Biochemist: The target is a DUF4440 domain-containing protein: MQDLIELENQGWQALTLVGEASKKFYSAVLHDDATIVFSGGIRISGKDKILESLATQPWKSFQIEDPQVISLSENARVFVYKVTAQREGSEPYVAFISSTYVLNNGTWKLILHQQTPL

The starting minibinder is: MKLEEFLDKLEKEFKENEYVKELLGNAGGKANLFLELLFEAFKLYKDAKELIKAAKRYRKDLRAFAFFFFSIPGENFDKFADIVIERIEEYAN

Predicted complex (target, then binder):
Amino acid sequence: MQDLIELENQGWQALTLVGEASKKFYSAVLHDDATIVFSGGIRISGKDKILESLATQPWKSFQIEDPQVISLSENARVFVYKVTAQREGSEPYVAFISSTYVLNNGTWKLILHQQTPL
Amino acid sequence: MKLEEFLDKLEKEFKENEYVKELLGNAGGKANLFLELLFEAFKLYKDAKELIKAAKRYRKDLRAFAFFFFSIPGENFDKFADIVIERIEEYAN
């Protein structure tokens, strides 16, 4: 079984690198029908649009806290956590995050990602 | 003019507006996607007064969205948001 905490952490590590790393990682991990939901009525629908939305400025650091994995079935799980992330020259970003993964042909794919900024 | 039609026209105007492009400059080639996603959120509202209330209520969240996904600095977002609210207020009056 793939460790979803490790998978989510690998995604954040990719976001600390220049843009090609994050695009490569999420090209492999995103479900074709993935959706990102962000407060304020923002919805980014579909793998291609999500990949297009990846920021060019890397994060300097991040910390994942209070992790919780919720098993919906053998084939569907939700990882819930708090993140604190820092970009150079700005205040920290703090949010509660949920990431829903589904098992697709033996591989966990990210299908829903929600952020609630604090 | 209906709110949705106004919003479509405003989005198109902003995609071509030099000052707006400058404010969103850190988004680079992704500035049009930022505007698209933002204006999709605005279309959840059919009433301009409700949209103005929501834009003010969620301004901090939308500021975080612009920063997280598009690297738009908070100061630039604040100037952009003031323009957006002013334009919707003008439409509503």

All structures and outcomes here are computed predictions, without experimental confirmation.

In the binder, Leu44 grazes target Gly41, and Leu62 rests on target Gly40 and Ile42. Is binding preserved, improved or reduced following Leu44Ala/Leu62Ile?

Structural biologist: Reduced, in the prediction. Ala44 makes no lasting contact, and Ile62 keeps only target Ile42. A looser fit along the glycine loop may be responsible.

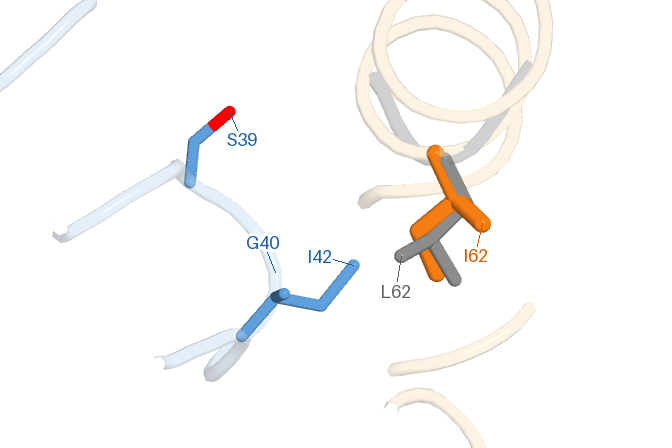
Leu62Ile beside target Ser39, Gly40 and Ile42, with the old side chain gray, the new one orange and target residues blue. In every panel, a dashed line is a polar contact in that particular model; some don't hold up in repeat predictions, and the text doesn't count them.

Biochemist: Binder Leu38 brushes target Ile42, while Asp61 meets target Ser39 and Pro117. Would Leu38Met/Asp61Asn be preferred over the starting design?

Structural biologist: No, the start is predicted to bind better. Met38 remains peripheral, and Asn61 hydrogen-bonds to target Ser39 but leaves Pro117. Losing that contact or the negative charge could matter.

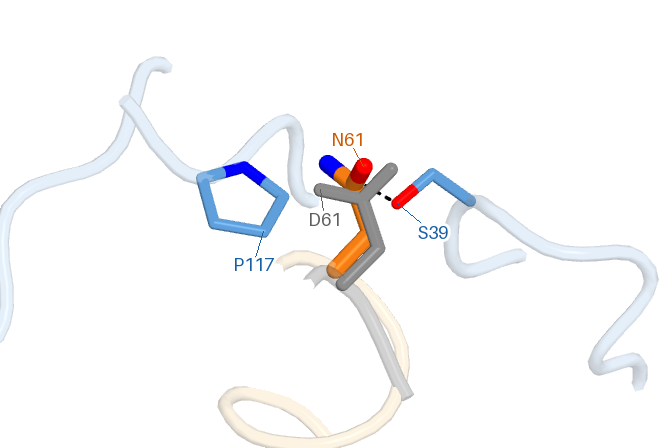
Asp61Asn beside target Ser39 and Pro117.

Biochemist: Binder Ala41 touches target Gly41, Leu62 covers target Gly40 and Ile42, and Ala64 skims target Phe38, Tyr93 and Pro117. Is Ala41Phe/Leu62Met/Ala64Ser stronger, weaker or unchanged?

Structural biologist: A weaker binder, as modelled. Phe41 adds target Ile42, Met62 keeps leucine's partners, and Ser64 settles against target Phe38 and Pro117. These contacts don't explain the decline.

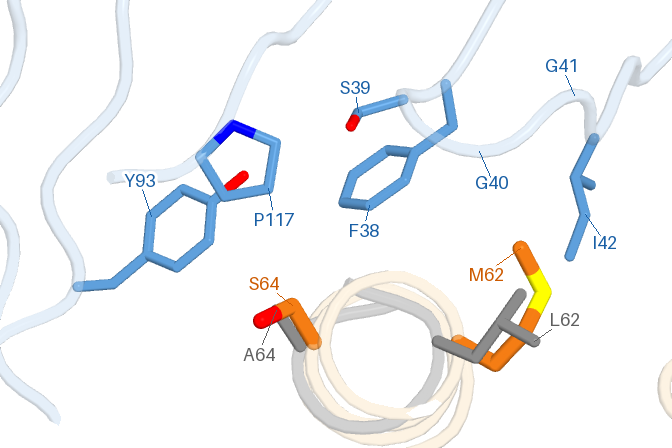
Leu62Met and Ala64Ser near target Phe38, Gly40, Ile42 and Pro117.

Biochemist: Binder Phe69 nestles among target Ile36, Phe38, Ile44 and Ser53, with a backbone hydrogen bond to Ala55. Does replacing it and the leucines near target Ile42, in Leu38Lys/Leu62Ala/Phe69Asn, strengthen or weaken the complex?

Structural biologist: It weakens the predicted complex. Lys38 and Asn69 make only glancing contacts, Ala62 disengages, and binder Phe67 loses its backbone bond to target Arg87. Reduced hydrophobic burial is a plausible cause.

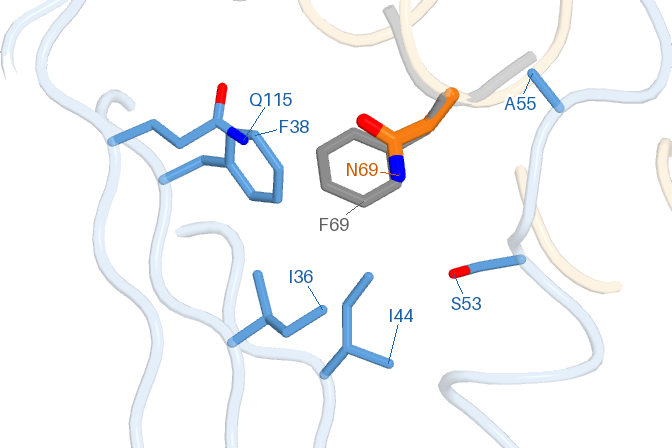
Phe69Asn among target Ile36, Phe38, Ile44 and Ser53.

Biochemist: Binder Phe65 lies against target Phe38 and Ile42. Does Leu44Phe/Asp61Glu/Phe65Tyr, which also alters the neighbours of target Gly41, Ser39 and Pro117, leave binding intact?

Structural biologist: No, it impairs predicted binding. Glu61 and Tyr65 retain their partners, Phe44 finds none, and binder Phe67 again loses its backbone bond. No single edit can be blamed.

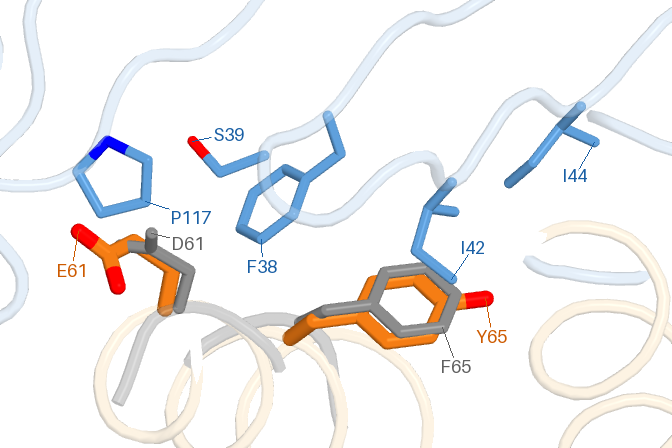
Phe65Tyr and Asp61Glu near target Phe38, Ser39, Ile42 and Pro117.

Biochemist: Suppose Asp61Lys alone is introduced, opposite target Ser39 and Pro117. What happens to binding?

Structural biologist: It is expected to weaken. Lys61 reaches target Ser39 but not Pro117, suggesting that a short acid suits this spot better than a long, positive side chain.

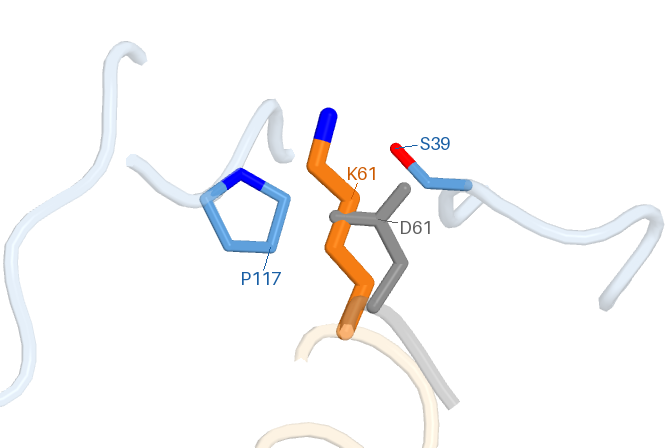
Asp61Lys beside target Ser39 and Pro117.

Biochemist: Binder Leu37 contacts target Ile44, Lys60 grazes target Leu118, and Phe65 covers target Phe38 and Ile42. Does Leu37Phe/Lys60Gln/Phe65Pro preserve, improve or reduce binding?

Structural biologist: Predicted binding is greatly reduced, and the variant cannot be placed reliably on the target. Proline may disrupt helix 4 besides removing an aromatic ring, though the other edits could contribute.

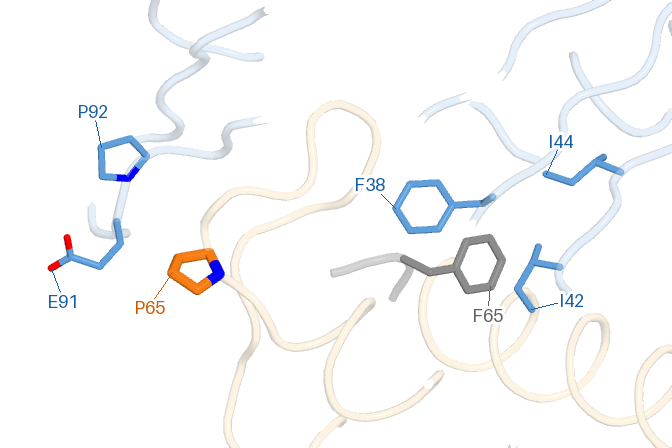
Phe65Pro laid onto the earlier design's pose, near target Phe38, Ile42 and Ile44.

Biochemist: Binder Ala64 only skims target Phe38, Tyr93 and Pro117, as loop residue Ser71 does target Ala55, Thr56 and Gln57. Would Ala64Leu/Ser71Asp be preferred?

Structural biologist: Yes, it is predicted to bind better and becomes the current lead. Leu64 leans on target Pro117. Asp71 meets target Ala55 and Gln57, hydrogen-bonds to Thr56 and forms a salt bridge with Arg87. Both edits may help by firming up marginal contacts.

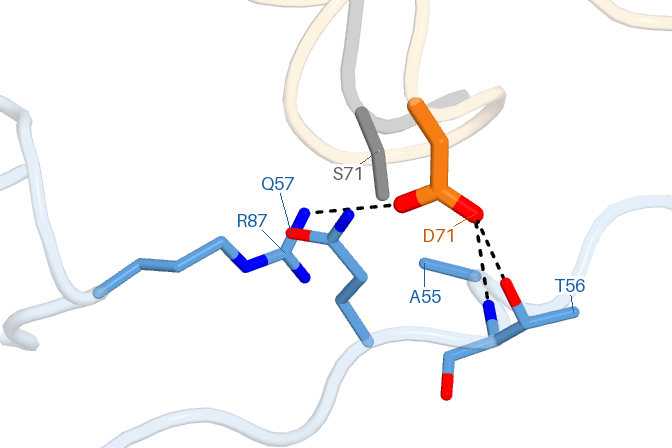
Ser71Asp among target Ala55, Thr56, Gln57 and Arg87.

Biochemist: Binder Glu36 forms a salt bridge with target Lys49, and Ala41 sits against target Gly41. Where does Glu36Gln/Ala41Asn fall: stronger, weaker or unchanged?

Structural biologist: Much weaker, by prediction. Gln36 hardly reaches target Lys49. Asn41 hydrogen-bonds to the backbone of target Gly40 and Gly41, but that apparently cannot offset the lost charge pair, or carries its own cost.

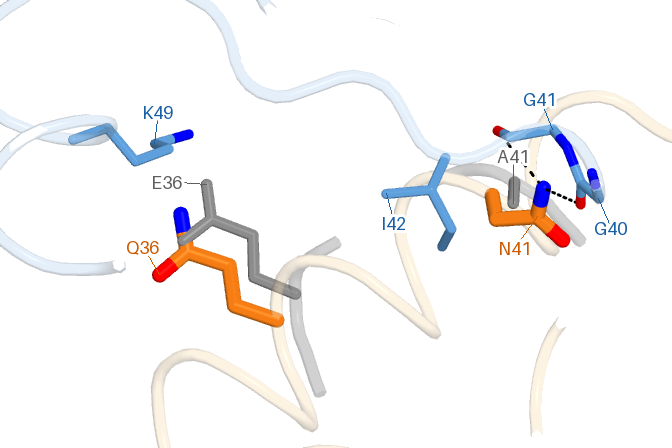
Ala41Asn and Glu36Gln near target Gly40, Gly41, Ile42 and Lys49.

Biochemist: Binder Phe67 touches target Arg87 and Ser90, Phe68 touches target Trp59 and Tyr93, and both backbones bond to that arginine. Does Phe67Tyr/Phe68Trp strengthen or weaken the complex?

Structural biologist: Neither, as modelled, so the current lead stays. Side-chain packing against target Arg87 passes from binder position 67 to 68. Both backbone bonds survive, which may explain the tolerance.

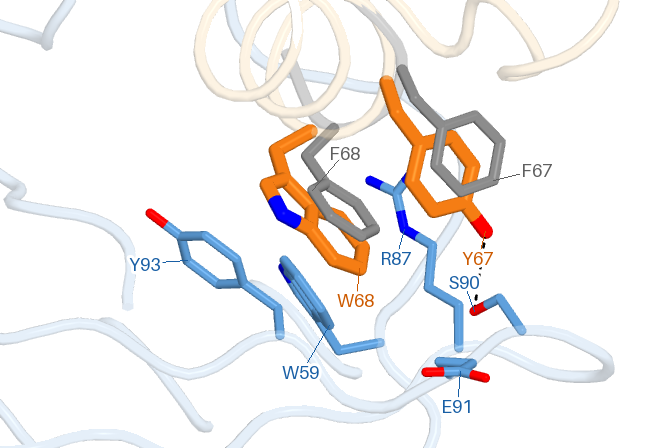
Phe68Trp and Phe67Tyr near target Trp59, Arg87, Ser90 and Tyr93.

Biochemist: Binder Leu62 now contacts target Ile42, and Phe65 spans target Phe38, Ile42 and Ile44. Does Leu62Val/Phe65Tyr leave binding intact?

Structural biologist: No, predicted binding suffers badly. Val62 keeps target Ile42, but Tyr65 loses both isoleucines. A hydroxyl may suit this nonpolar patch poorly, although neither variant containing Tyr65 isolates it.

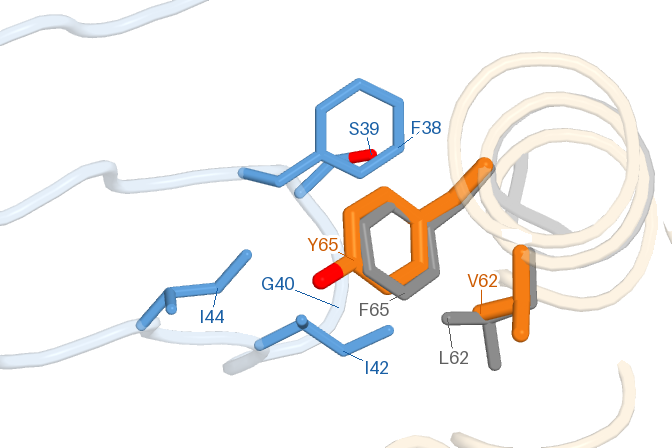
Phe65Tyr and Leu62Val near target Phe38, Ile42 and Ile44.

Biochemist: Binder Tyr58, in helix 4, rests on target Gly40. What would Tyr58Asp do to binding?

Structural biologist: It is expected to improve it, and this variant becomes the current lead. Asp58 still meets target Gly40, now joined by binder Leu62, while some contacts elsewhere lapse. A smaller residue may fit the loop better, but the contacts give no clear explanation.

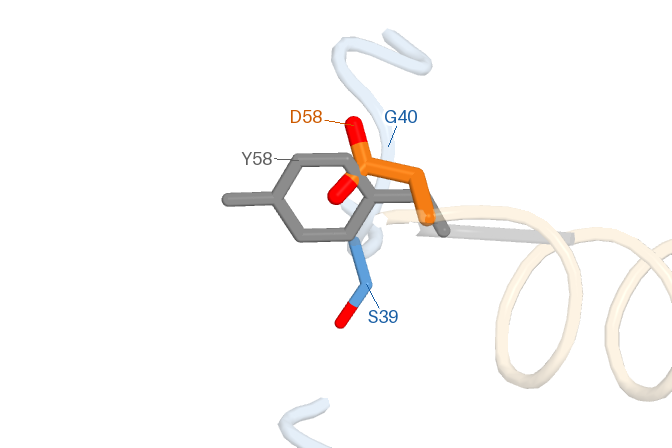
Tyr58Asp beside target Ser39 and Gly40.

Biochemist: Binder Phe69 now lies against target Phe38 and Ile44. Is binding preserved, improved or reduced following Phe69Leu?

Structural biologist: Sharply reduced, in the prediction. Leu69 keeps target Phe38 but loses Ile44, and binder Asp61 loses its bond to target Ser39. Leucine is hydrophobic too, but probably cannot fill the ring's space.

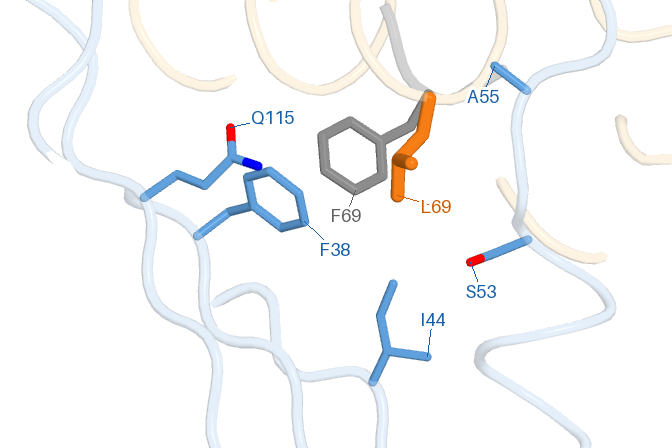
Phe69Leu near target Phe38, Ile44 and Gln115.

Biochemist: Binder Asp71 hydrogen-bonds to target Thr56 and pairs with target Arg87. Would Asp71Gln be preferred over the current lead?

Structural biologist: No, the current lead has better computed binding. Gln71 touches target Gln57 but loses both polar interactions, suggesting that the carboxylate matters here.

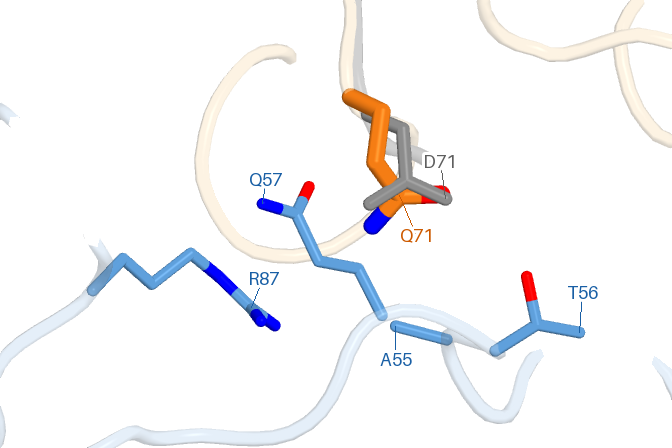
Asp71Gln near target Thr56, Gln57 and Arg87.

Biochemist: Binder Tyr19 has no stable target contact, while Phe68 meets target Trp59, Arg87 and Tyr93. Is Tyr19Glu/Phe68Val stronger, weaker or unchanged?

Structural biologist: Essentially unchanged in predicted binding, so it isn't carried forward. Val68 still touches target Trp59 and Tyr93 and keeps its backbone bond to Arg87, so a ring seems dispensable here.

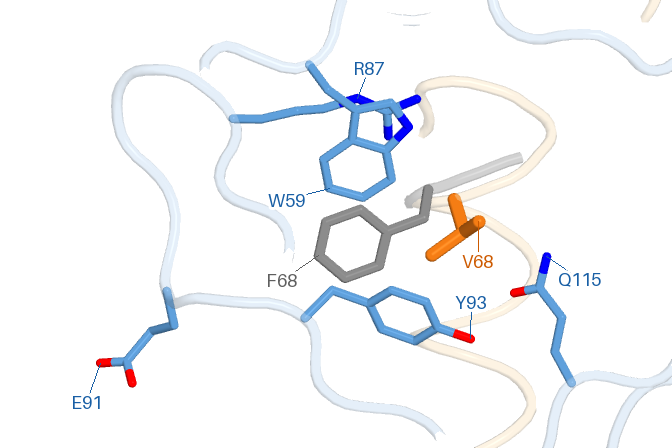
Phe68Val near target Trp59, Arg87 and Tyr93.

Biochemist: Binder Leu44, in helix 3, now rests on target Gly41. Does Leu44Met strengthen or weaken the complex?

Structural biologist: It weakens the modelled complex. Met44 touches the same glycine, so the contacts leave this unexplained.

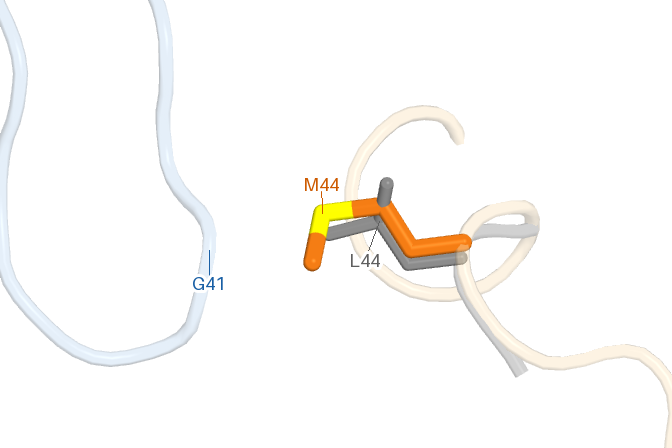
Leu44Met beside target Gly41.

Biochemist: Binder Lys30 bonds to the backbone of target Leu54, Leu62 covers target Gly40 and Ile42, and Phe68 meets target Trp59, Arg87 and Tyr93. Does Lys30Arg/Leu62Gln/Phe68Val leave binding intact?

Structural biologist: Yes, and predicted binding improves, making this the current lead. Arg30 lies against target Glu52 and bonds to the backbone of Ser53. Gln62 bonds to the backbone of target Gly40, Val68 behaves as before, and binder Phe69 regains its backbone bond with target Ala55. Satisfying exposed backbone groups may help, but the edits' contributions can't be separated.

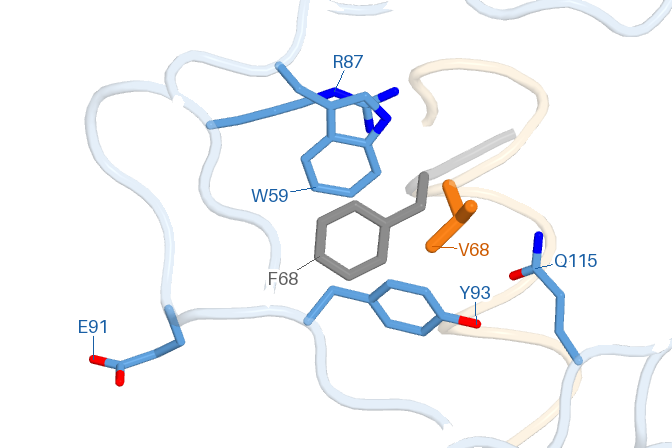
Phe68Val among target Trp59, Arg87, Glu91 and Tyr93.

Biochemist: Binder Asp61 hydrogen-bonds to target Ser39, and Phe70 touches target Ser53. Suppose Asp61Asn/Phe70Ser is introduced. What happens?

Structural biologist: Binding is expected to weaken greatly, and no trustworthy bound arrangement emerges. Removing the charge, the ring or both could be responsible.

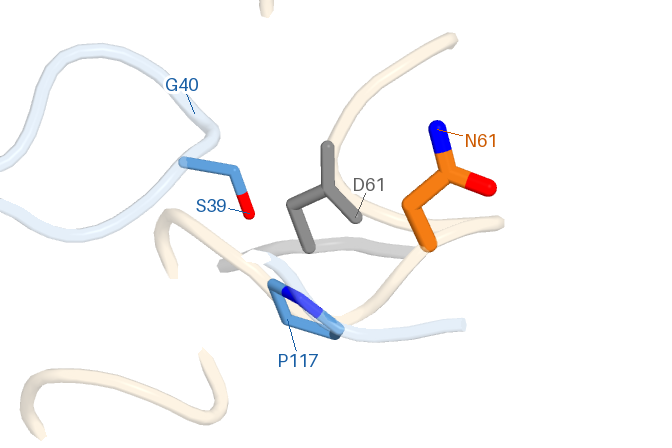
Asp61Asn laid onto the earlier design's pose, near target Ser39, Gly40 and Pro117.

Biochemist: Binder Glu36 still pairs with target Lys49. Is binding preserved, improved or reduced following Glu36Leu?

Structural biologist: Greatly reduced in the prediction, with no dependable placement on the target. Leucine cannot form a salt bridge, and together with the earlier Gln36 variant, this suggests the charge pair is an anchor.

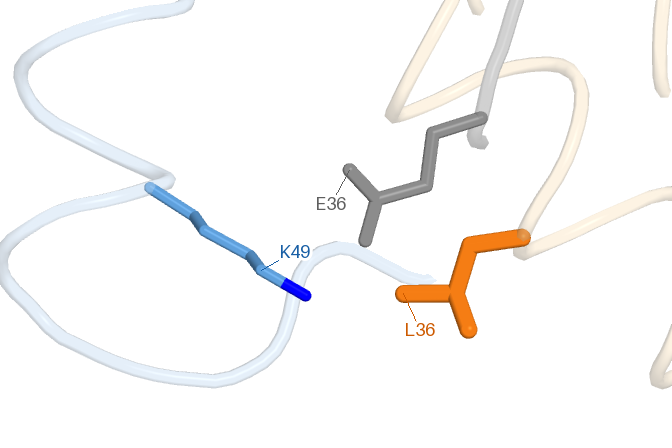
Glu36Leu laid onto the earlier design's pose, beside target Lys49.

Biochemist: Which design is best overall?

Structural biologist: The one carrying Lys30Arg/Tyr58Asp/Leu62Gln/Ala64Leu/Phe68Val/Ser71Asp, predicted to bind far better than the start: MKLEEFLDKLEKEFKENEYVKELLGNAGGRANLFLELLFEAFKLYKDAKELIKAAKRDRKDQRLFAFVFFDIPGENFDKFADIVIERIEEYAN

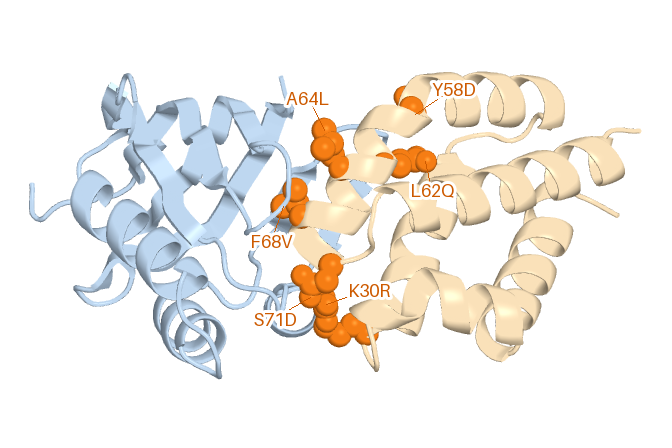
The whole final complex, with the target pale blue, the binder pale orange and side chains that differ from the start as orange spheres.

Biochemist: What does this target want from a binder?

Structural biologist: The predictions favor a hydrophobic centre with polar anchors around it. Binder Leu37, Phe65 and Phe69 cover the target's strand residues Ile36, Phe38, Ile42 and Ile44, with the clearest case for phenylalanine at 69. Acids are favored at binder positions 36 and 71, opposite target Lys49 and Arg87, and aspartates at 58 and 61, along the target's Ser39–Gly40 loop.

Binder Arg30, Gln62 and Leu64 are supported only in combination with other edits. Positions 67 and 68 bond through their backbones and appear more forgiving, accepting tyrosine at 67 and valine or tryptophan at 68.

The predictions argue against removing the anchoring charges, shrinking binder Phe69 or putting methionine at 44. Less directly, they also argue against tyrosine or proline at 65.